The target, a bacterial HIT-like protein, has the sequence: MSSIFTKIINGEIPSYKIYENEKVYAFLDIHPATRGHTLVVPKIEVDYFADVPADYATALMTAAQTISKALDQATGCKRTQLIIAGRDVPHTHIHLIPSENIGDIRTSDTLTFSDEEMEDIQEKIIAFL

The starting binder, a 120-residue nanobody, has the sequence: EVQLVESGGGLVQPGRSLTLSCAASGFTISTKRMGWYRQAPGKQRELVAAIRRRNINYIDSVRGRFTISRDNAKNSIYLQMNSLRPEDTALYYCARVKISYYSWDDGDYWGQGTQVTVSS

Computed backbone of the complex, before any changes:
């Protein structure tokens, strides 16, 4: 049974796509902690980050660096924070959270945006990639 | 009253093409995410393709073979299906698509669907 992130990767579930290469897929979280909150996932289904093959782990971090720079510019935040928690979905995912304060990484305190607002930030992020 | 009406299905041989149409009434599609879903017998309904403005999504199995498009003047979307395969056999539905990472069947305004059967 494939994870919801595998279904997003293969297009079964639509997403606000930010970035994709042969190993990595990135898209906006629809329950964001802050505007622009992005998830970066490997194209293989591995639950625990420690079990991710080295080439995928490298690809993830490289993509996370590239996307974080785009997020900083698109949102104007002080800096994008990175967290790997592995709570809800058994598929490794990096949270990239545009932040003003350290506490902004609290993924349990979420915001709601319209389709229009989500597409606006999606387009702005993509413009800086 | 919101209504989506699908048409264009039929029986075709493998490798052939079909164009599906979906006419919307009761709302304007131009700013909405619209999409095509399909359901084969005994299977869950799955998204096939979706479109909103410049954002286009396809499932992997149809990428490169199917093309979704919209005509805002006719308040309609289309699905051009090329290189059809027996596994594309399904009842095809048009719907307004919601992005909800937790539901494979998260569309609304479902119509009756149009049957596509790919068989030799």
């Amino acid at each position: 049974m494939s994870s919801i992130f595998t279904k997003i990767i293969n297009g079964e579930i639509p997403s606000y796509k930010i970035y994709e290469n042969e190993k990595v897929y990135a898209f906006l979280d629809i329950h964001p902690a802050t505007r622009g909150h992005t998830l970066v996932v490997p194209k293989i289904e591995v639950d625990y980050f420690a079990d991710v093959p080295a080439d995928y782990a490298t690809a993830l971090m490289t993509a996370a660096q590239t996307i974080s720079k785009a997020l900083d510019q698109a949102t104007g935040c002080k800096r994008t924070q990175l967290i790997i928690a592995g709570r809800d979905v058994p598929h490794t995912h990096i949270h990239l959270i545009p932040s003003e304060n350290i506490g902004d990484i609290r993924t349990s305190d979420t915001l709601t945006f319209s389709d229009e607002e989500m597409e606006d930030i999606q387009e702005k992020i993509i413009a800086f990639l | 009253e919101v209504q989506l009406v699908e048409s264009g299905g039929g029986l075709v041989q493998p490798g052939r093409s079909l164009t599906l149409s979906c006419a919307a009434s009761g709302f304007t599609i131009s700013t909405k995410r619209m999409g095509w879903y399909r359901q084969a017998p005994g299977k869950q309904r799955e998204l096939v393709a979706a479109i909103r403005r410049r954002n286009i999504n396809y499932i992997d199995s149809v990428r490169g073979r199917f093309t979704i498009s919209r005509d805002n003047a006719k308040n309609s979307i289309y699905l051009q299906m090329n290189s059809l395969r027996p596994e594309d056999t399904a009842l095809y539905y048009c719907a307004r698509v919601k992005i909800s990472y937790y539901s494979w069947d998260d569309g609304d305004y479902w119509g009756q669907g149009t049957q596509v059967t790919v068989s030799s």

The site has three parts. Target residues I4, F5, I8, F27, I30 and L39 form a hydrophobic patch. The stretch from N10 to Y16, mostly loop, offers backbone groups and the rings of P14 and Y16, while a helix presents the acidic D115, E116, E119 and E123. Residues are numbered sequentially along each chain, not by an antibody scheme. All structures and outcomes here are a model's predictions, not laboratory measurements. Every swap is in the binder, and each mutant is built from and compared with the running best, initially the starting design.

The first mutant, R33→N, replaces a CDR1 arginine that forms salt bridges with target D115 and E119. The swap is predicted to weaken binding and is discarded. The model cannot place this mutant reliably, so its contacts are unknown, but a short, neutral asparagine would plausibly give up the charge pairing and offer little in return.

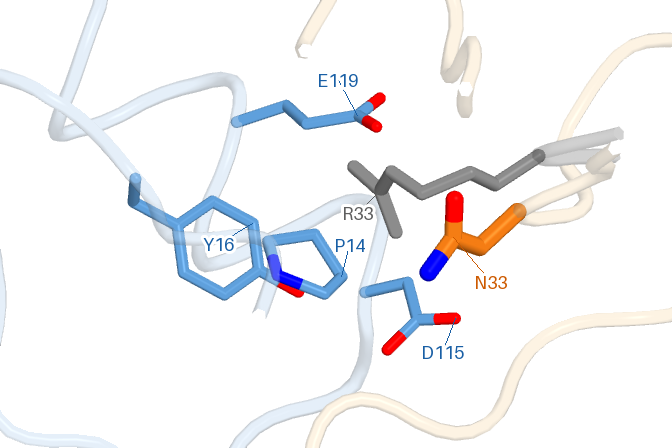
R33→N near target P14, Y16, D115 and E119, with the old side chain in gray, the new one in orange and target residues in blue. These views use one predicted model apiece and draw its polar contacts as dashes; the text counts only contacts that most of the models share.

In CDR3, Y101→L alters a tyrosine that lies against target I8, S15, F27, D29 and I30 and hydrogen bonds to the backbone of L28. The prediction is deleterious, and tyrosine stays. No dependable bound structure emerges. Leucine, though hydrophobic, probably lacks the reach and breadth this patch needs.

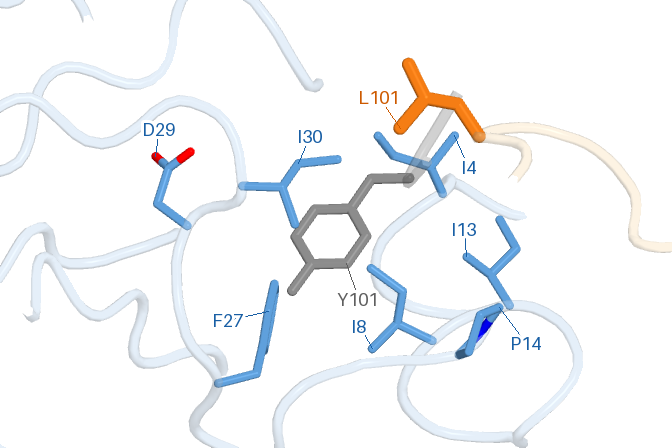
Y101→L among target residues including I8, F27 and I30.

S100→N changes the neighboring serine, which only grazes target I30. It is predicted to strengthen binding and enters the running best. The asparagine merely brushes target I13 and I30, so the contacts do not explain the gain; an effect on the shape of CDR3 is one possibility.

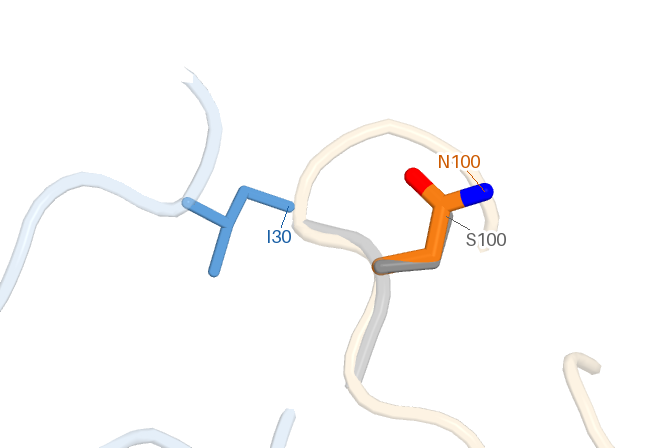
S100→N beside target I30.

I99→Y replaces a CDR3 isoleucine resting on target P14, S15 and Y16. Predicted binding weakens greatly, and the swap is dropped. The mutant has no reliable modelled arrangement, though a long, rigid tyrosine may be too large for the space against the target loop.

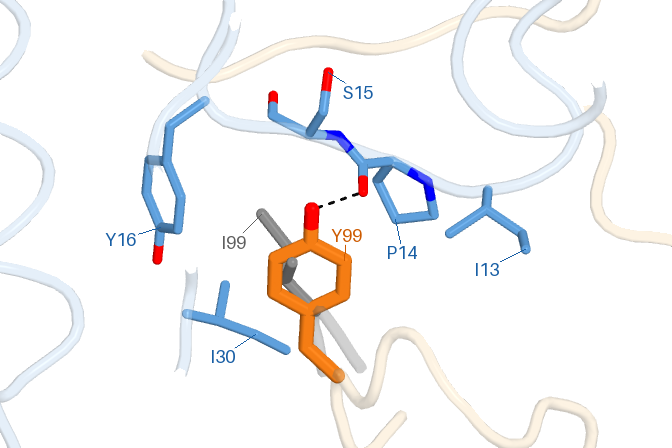
I99→Y with target I13, P14, S15, Y16 and I30.

Y101→W enlarges the ring that, in the running best, contacts target I8, S15, F27 and I30 and hydrogen bonds to the L28 backbone. This is predicted to be beneficial and is carried forward. Tryptophan gives up that bond and the S15 contact but adds target I4, F5, D29 and L39. Elsewhere, binder R33 gains a hydrogen bond to target Y16, and binder I99 trades target S15 for I30. Broader coverage of the hydrophobic patch by the indole probably outweighs the lost bond.

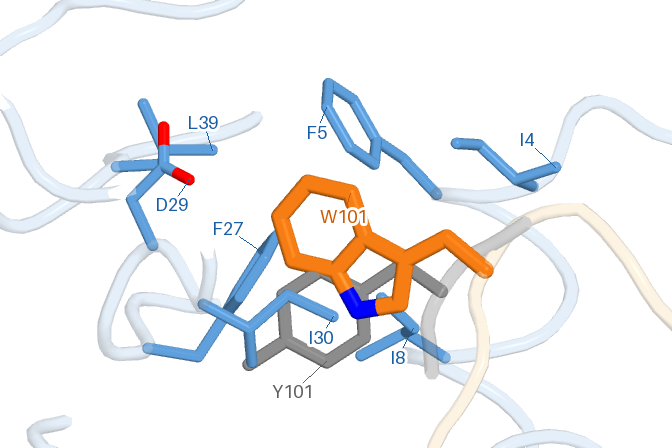
Y101→W among target I4, F5, I8, F27, D29, I30 and L39.

D106→S removes a CDR3 aspartate that has no persistent contact with the target. The model predicts stronger binding, so the serine is kept. It makes no lasting contact either, leaving the cause uncertain. Removing a negative charge might help against an acidic site, or might change how the loop sits.

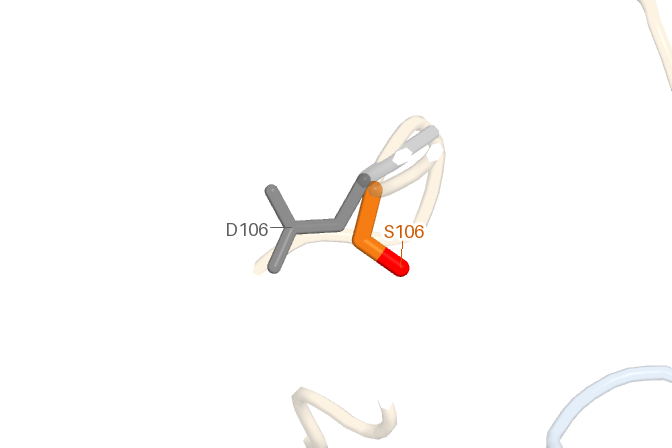
D106→S, with no target residue close enough to draw.

The next mutant pairs N100→S with W101→Y, restoring two starting residues. At this point N100 has no stable target contact, while W101 covers the hydrophobic patch. The pair is predicted to be strongly deleterious and is rejected. Serine skims target I13 and I30, and tyrosine recovers target S15 and the L28 bond but loses I4, F5, D29 and L39. The contact changes at binder R33 and I99 also reverse. This agrees with the earlier single swaps, although it does not apportion the loss.

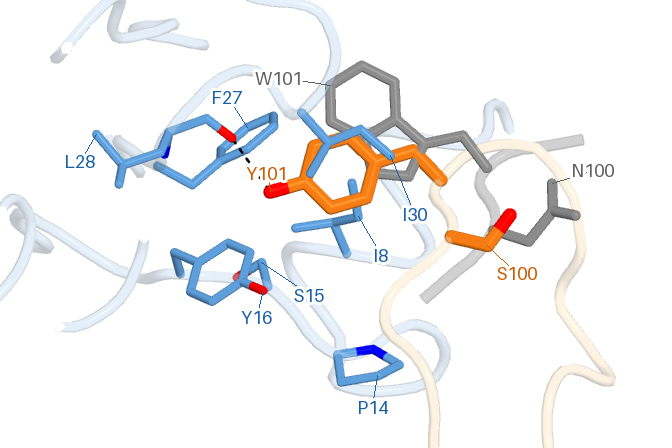
W101→Y and N100→S near target residues including I8, F27, L28 and I30.

T31→S trims a methyl group from a CDR1 residue that does not consistently touch the target. Predicted binding is essentially unchanged, and threonine remains. Serine is similarly uninvolved, which suggests that the methyl matters little to the interface.

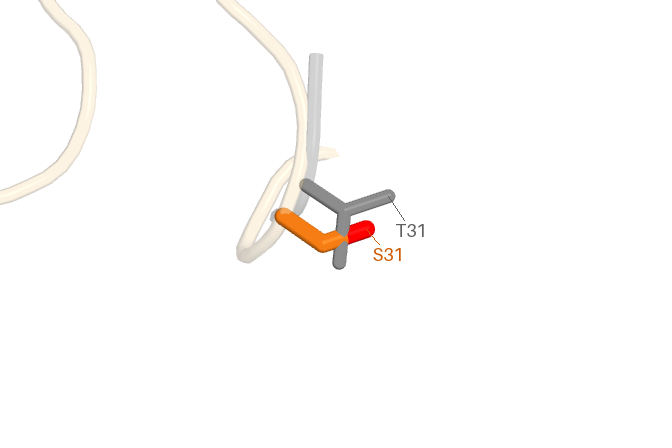
T31→S, with no target residue within drawing range.

K32→Y and W101→Y together change a CDR1 lysine with no regular target partner and the tryptophan on the hydrophobic patch. They are predicted to weaken binding, leaving the running best as it was. Binder Y32 finds no partner, and Y101 again bonds to the target L28 backbone while missing I4, F5 and L39. Binder Y102 picks up target H31, and binder R33 loses its bond to target Y16. Given the earlier comparison at position 101, loss of the indole is the likelier cause.

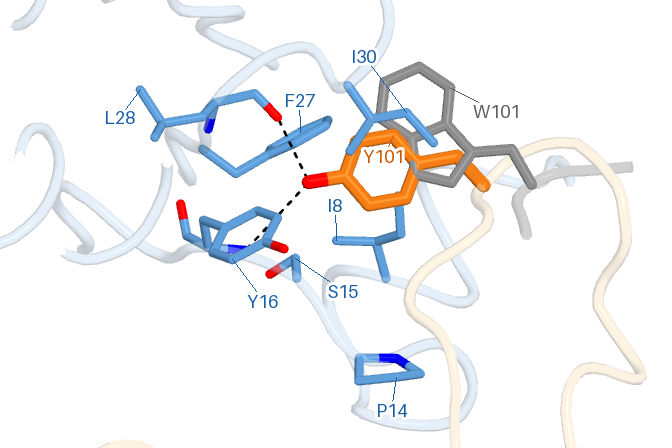
W101→Y with target I8, P14, S15, Y16, F27, L28 and I30.

I59→H, at a CDR2 residue lying against target E12, is combined with W101→Q at the hydrophobic patch. A large loss of binding is predicted, and neither swap is kept. Histidine still contacts E12. Glutamine meets target I8, F27, D29 and I30 and hydrogen bonds to the backbones of L28 and I30, but does not reach I4, F5 or L39. Polar bonds seem a poor substitute for buried nonpolar surface here, though the histidine may share responsibility.

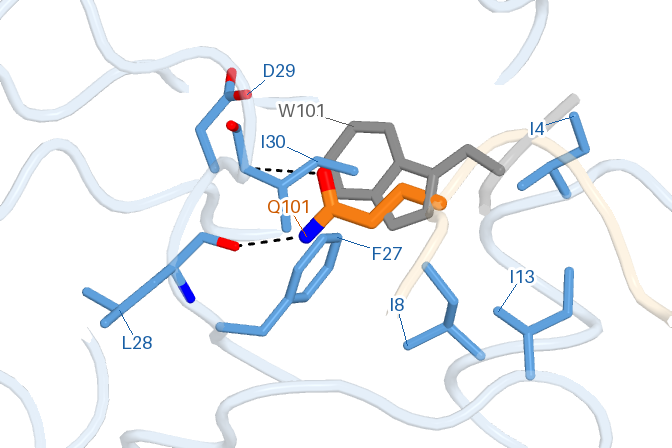
W101→Q near target residues including I8, F27, L28 and I30.

I99→P and Y102→F alter two CDR3 residues, the isoleucine touching target P14, Y16 and I30 and the tyrosine touching target I4. The mutant is predicted to be markedly deleterious and is set aside. Its placement is too uncertain to assign contacts. Proline restricts the backbone and could distort the loop leading into binder W101, but its effect cannot be separated from the loss of the tyrosine hydroxyl.

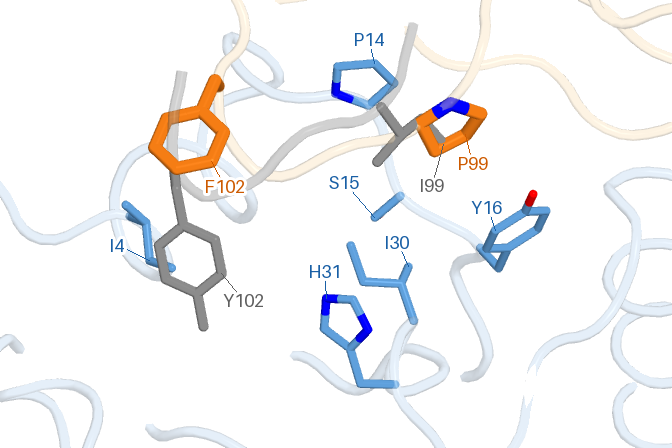
I99→P and Y102→F with target I4, P14, S15, Y16, I30 and H31.

R33→W replaces the arginine that now forms a salt bridge with target D115 and a hydrogen bond with Y16. The swap is predicted to be neutral, so arginine stays. Tryptophan keeps a hydrogen bond to target Y16 and settles against both P14 and Y16. Binder A50, R53 and N57 gain packing with target P14, E119 and G11, respectively. The new packing appears to offset the lost charge pairing, which the smaller asparagine presumably could not do.

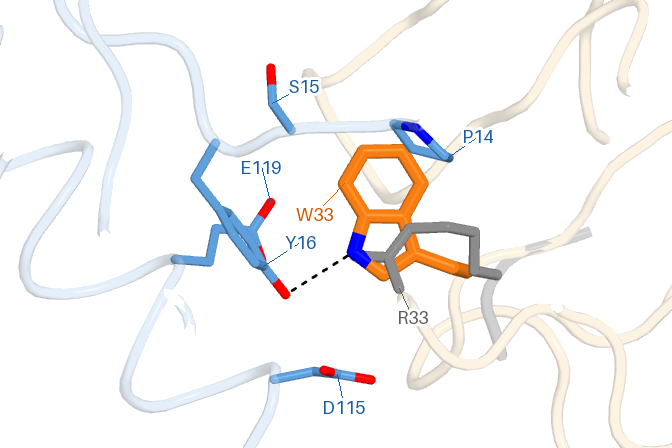
R33→W near target P14, S15, Y16, D115 and E119.

I59→V and W104→I shrink two side chains, the first in contact with target E12 and the second, in CDR3, without a lasting target contact. Together they are predicted to strengthen binding, and both join the running best. Valine touches target G11 as well as E12, and isoleucine meets target I13. The smaller residues may fit the target loop more closely, but neither can be credited alone.

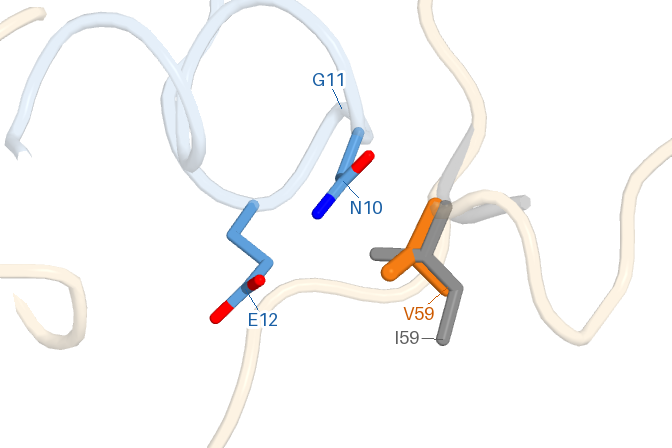
I59→V beside target N10, G11 and E12.

W101→F and I104→Q change the tryptophan spanning the hydrophobic patch and the isoleucine on target I13. Predicted binding falls sharply, and the running best stands. Phenylalanine contacts target I8, S15, F27 and I30 but not I4, F5 or L39, while glutamine makes only glancing contact with target K7, E12 and I13. The CDR2 arginines also rearrange on the acidic helix, with binder R53 and R54 losing salt bridges and R52 gaining one. Both swaps reduce nonpolar contact, so either could contribute.

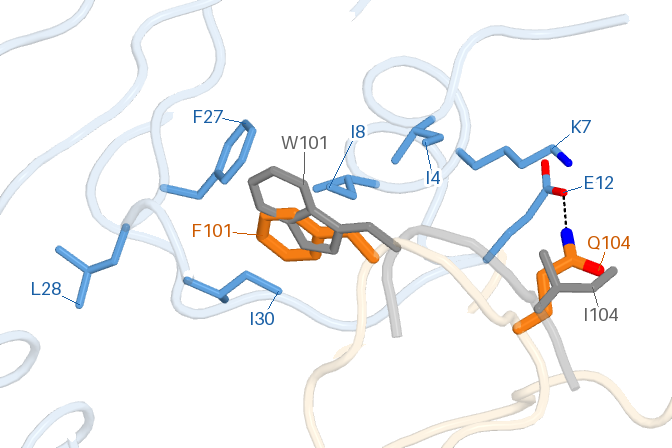
W101→F and I104→Q with target I4, K7, I8, E12, F27, L28 and I30.

K32→Y, now made alone, replaces the lysine that still lacks a stable target contact. It is predicted to have no appreciable effect and is not adopted. The tyrosine likewise stays out of the interface, and a new salt bridge between binder R53 and target E116 apparently adds little.

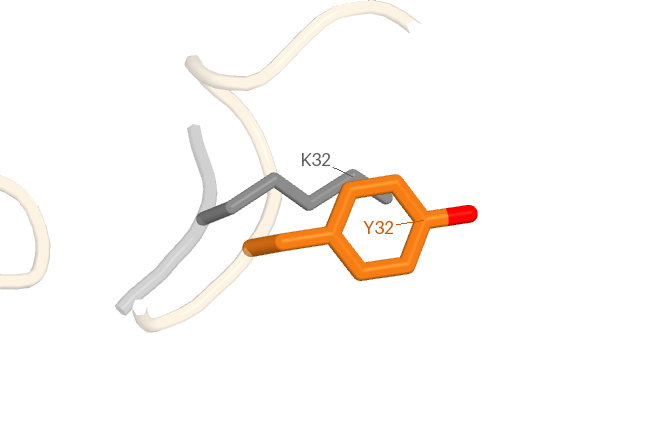
K32→Y, with no target residue near enough to show.

N100→Y puts an aromatic ring in place of an asparagine that just brushes target I13. The swap is predicted to weaken binding severely, so asparagine is retained. Tyrosine touches I13 just as lightly, and the contacts offer no explanation. Its bulk may disturb the loop that positions binder I99 and W101.

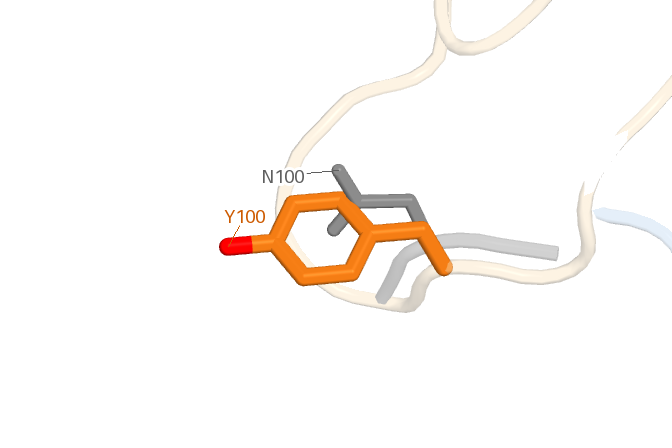
N100→Y, with no target residue close enough to appear.

K32→Y and R33→W are then combined, replacing the uninvolved lysine and the arginine that currently pairs with target D115 and E119. This mutant is predicted to be beneficial and becomes the running best. Binder Y32 has no persistent contact, whereas W33 lies against target P14 and Y16 and hydrogen bonds to Y16. The extra packing by binder A50, R53 and N57 returns. Each swap was neutral alone, so Y32 may help to seat W33. However, R33→W was tested before positions 59 and 104 changed, and that background could also account for the difference.

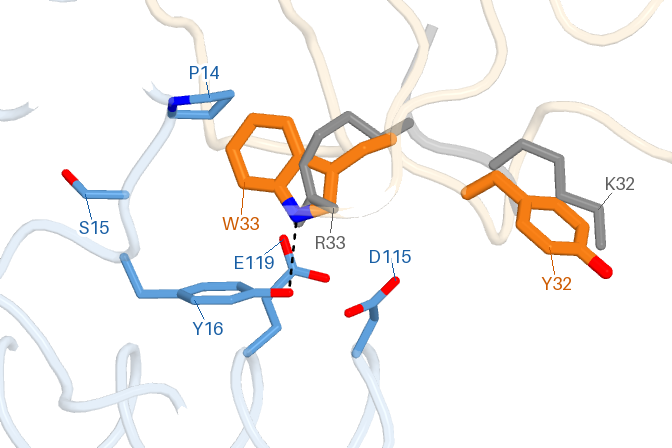
R33→W and K32→Y near target P14, S15, Y16, D115 and E119.

The best design overall carries K32→Y, R33→W, I59→V, S100→N, Y101→W, W104→I and D106→S. It has a confidently modelled interface and is predicted to bind far better than the starting nanobody. Its sequence is: EVQLVESGGGLVQPGRSLTLSCAASGFTISTYWMGWYRQAPGKQRELVAAIRRRNINYVDSVRGRFTISRDNAKNSIYLQMNSLRPEDTALYYCARVKINWYSIDSGDYWGQGTQVTVSS

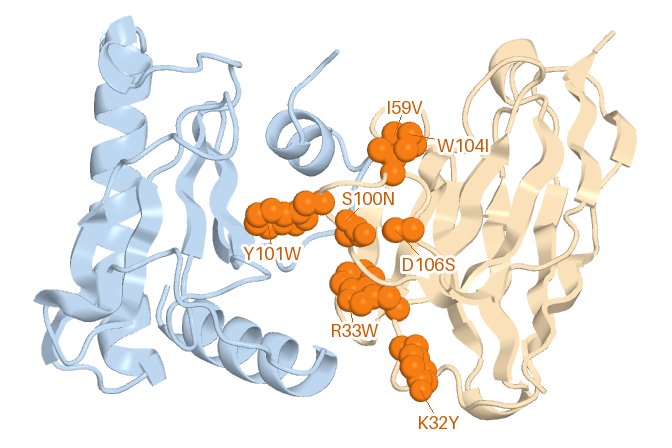
The final complex, with the target in pale blue, the binder in pale orange and side chains that differ from the start as orange spheres.

Against this target, the predictions most clearly favor tryptophan at binder position 101, the only residue tried there that is seen to reach target I4, F5 and L39. Along the target loop they favor nonpolar packing: binder I99, L47 and A50 on P14, W33 (accompanied by Y32) on P14 and Y16, and the compact pair V59 and I104, although the contact of I104 does not persist in the final model. Polar contacts complete the interface. Binder N57 and D60 bond to the target backbone at G11 and N10, binder R52 and R53 pair with target E119, and binder N55 bonds to target Q122, though none of these was varied. Asparagine at binder position 100 and serine at 106 are preferred despite little direct contact.

The predictions disfavor smaller or polar replacements for binder W101, tyrosine at 99 or 100, and proline at 99, at least alongside F102. They also disfavor giving up the salt bridges at position 33 unless the new side chain supplies packing in their place.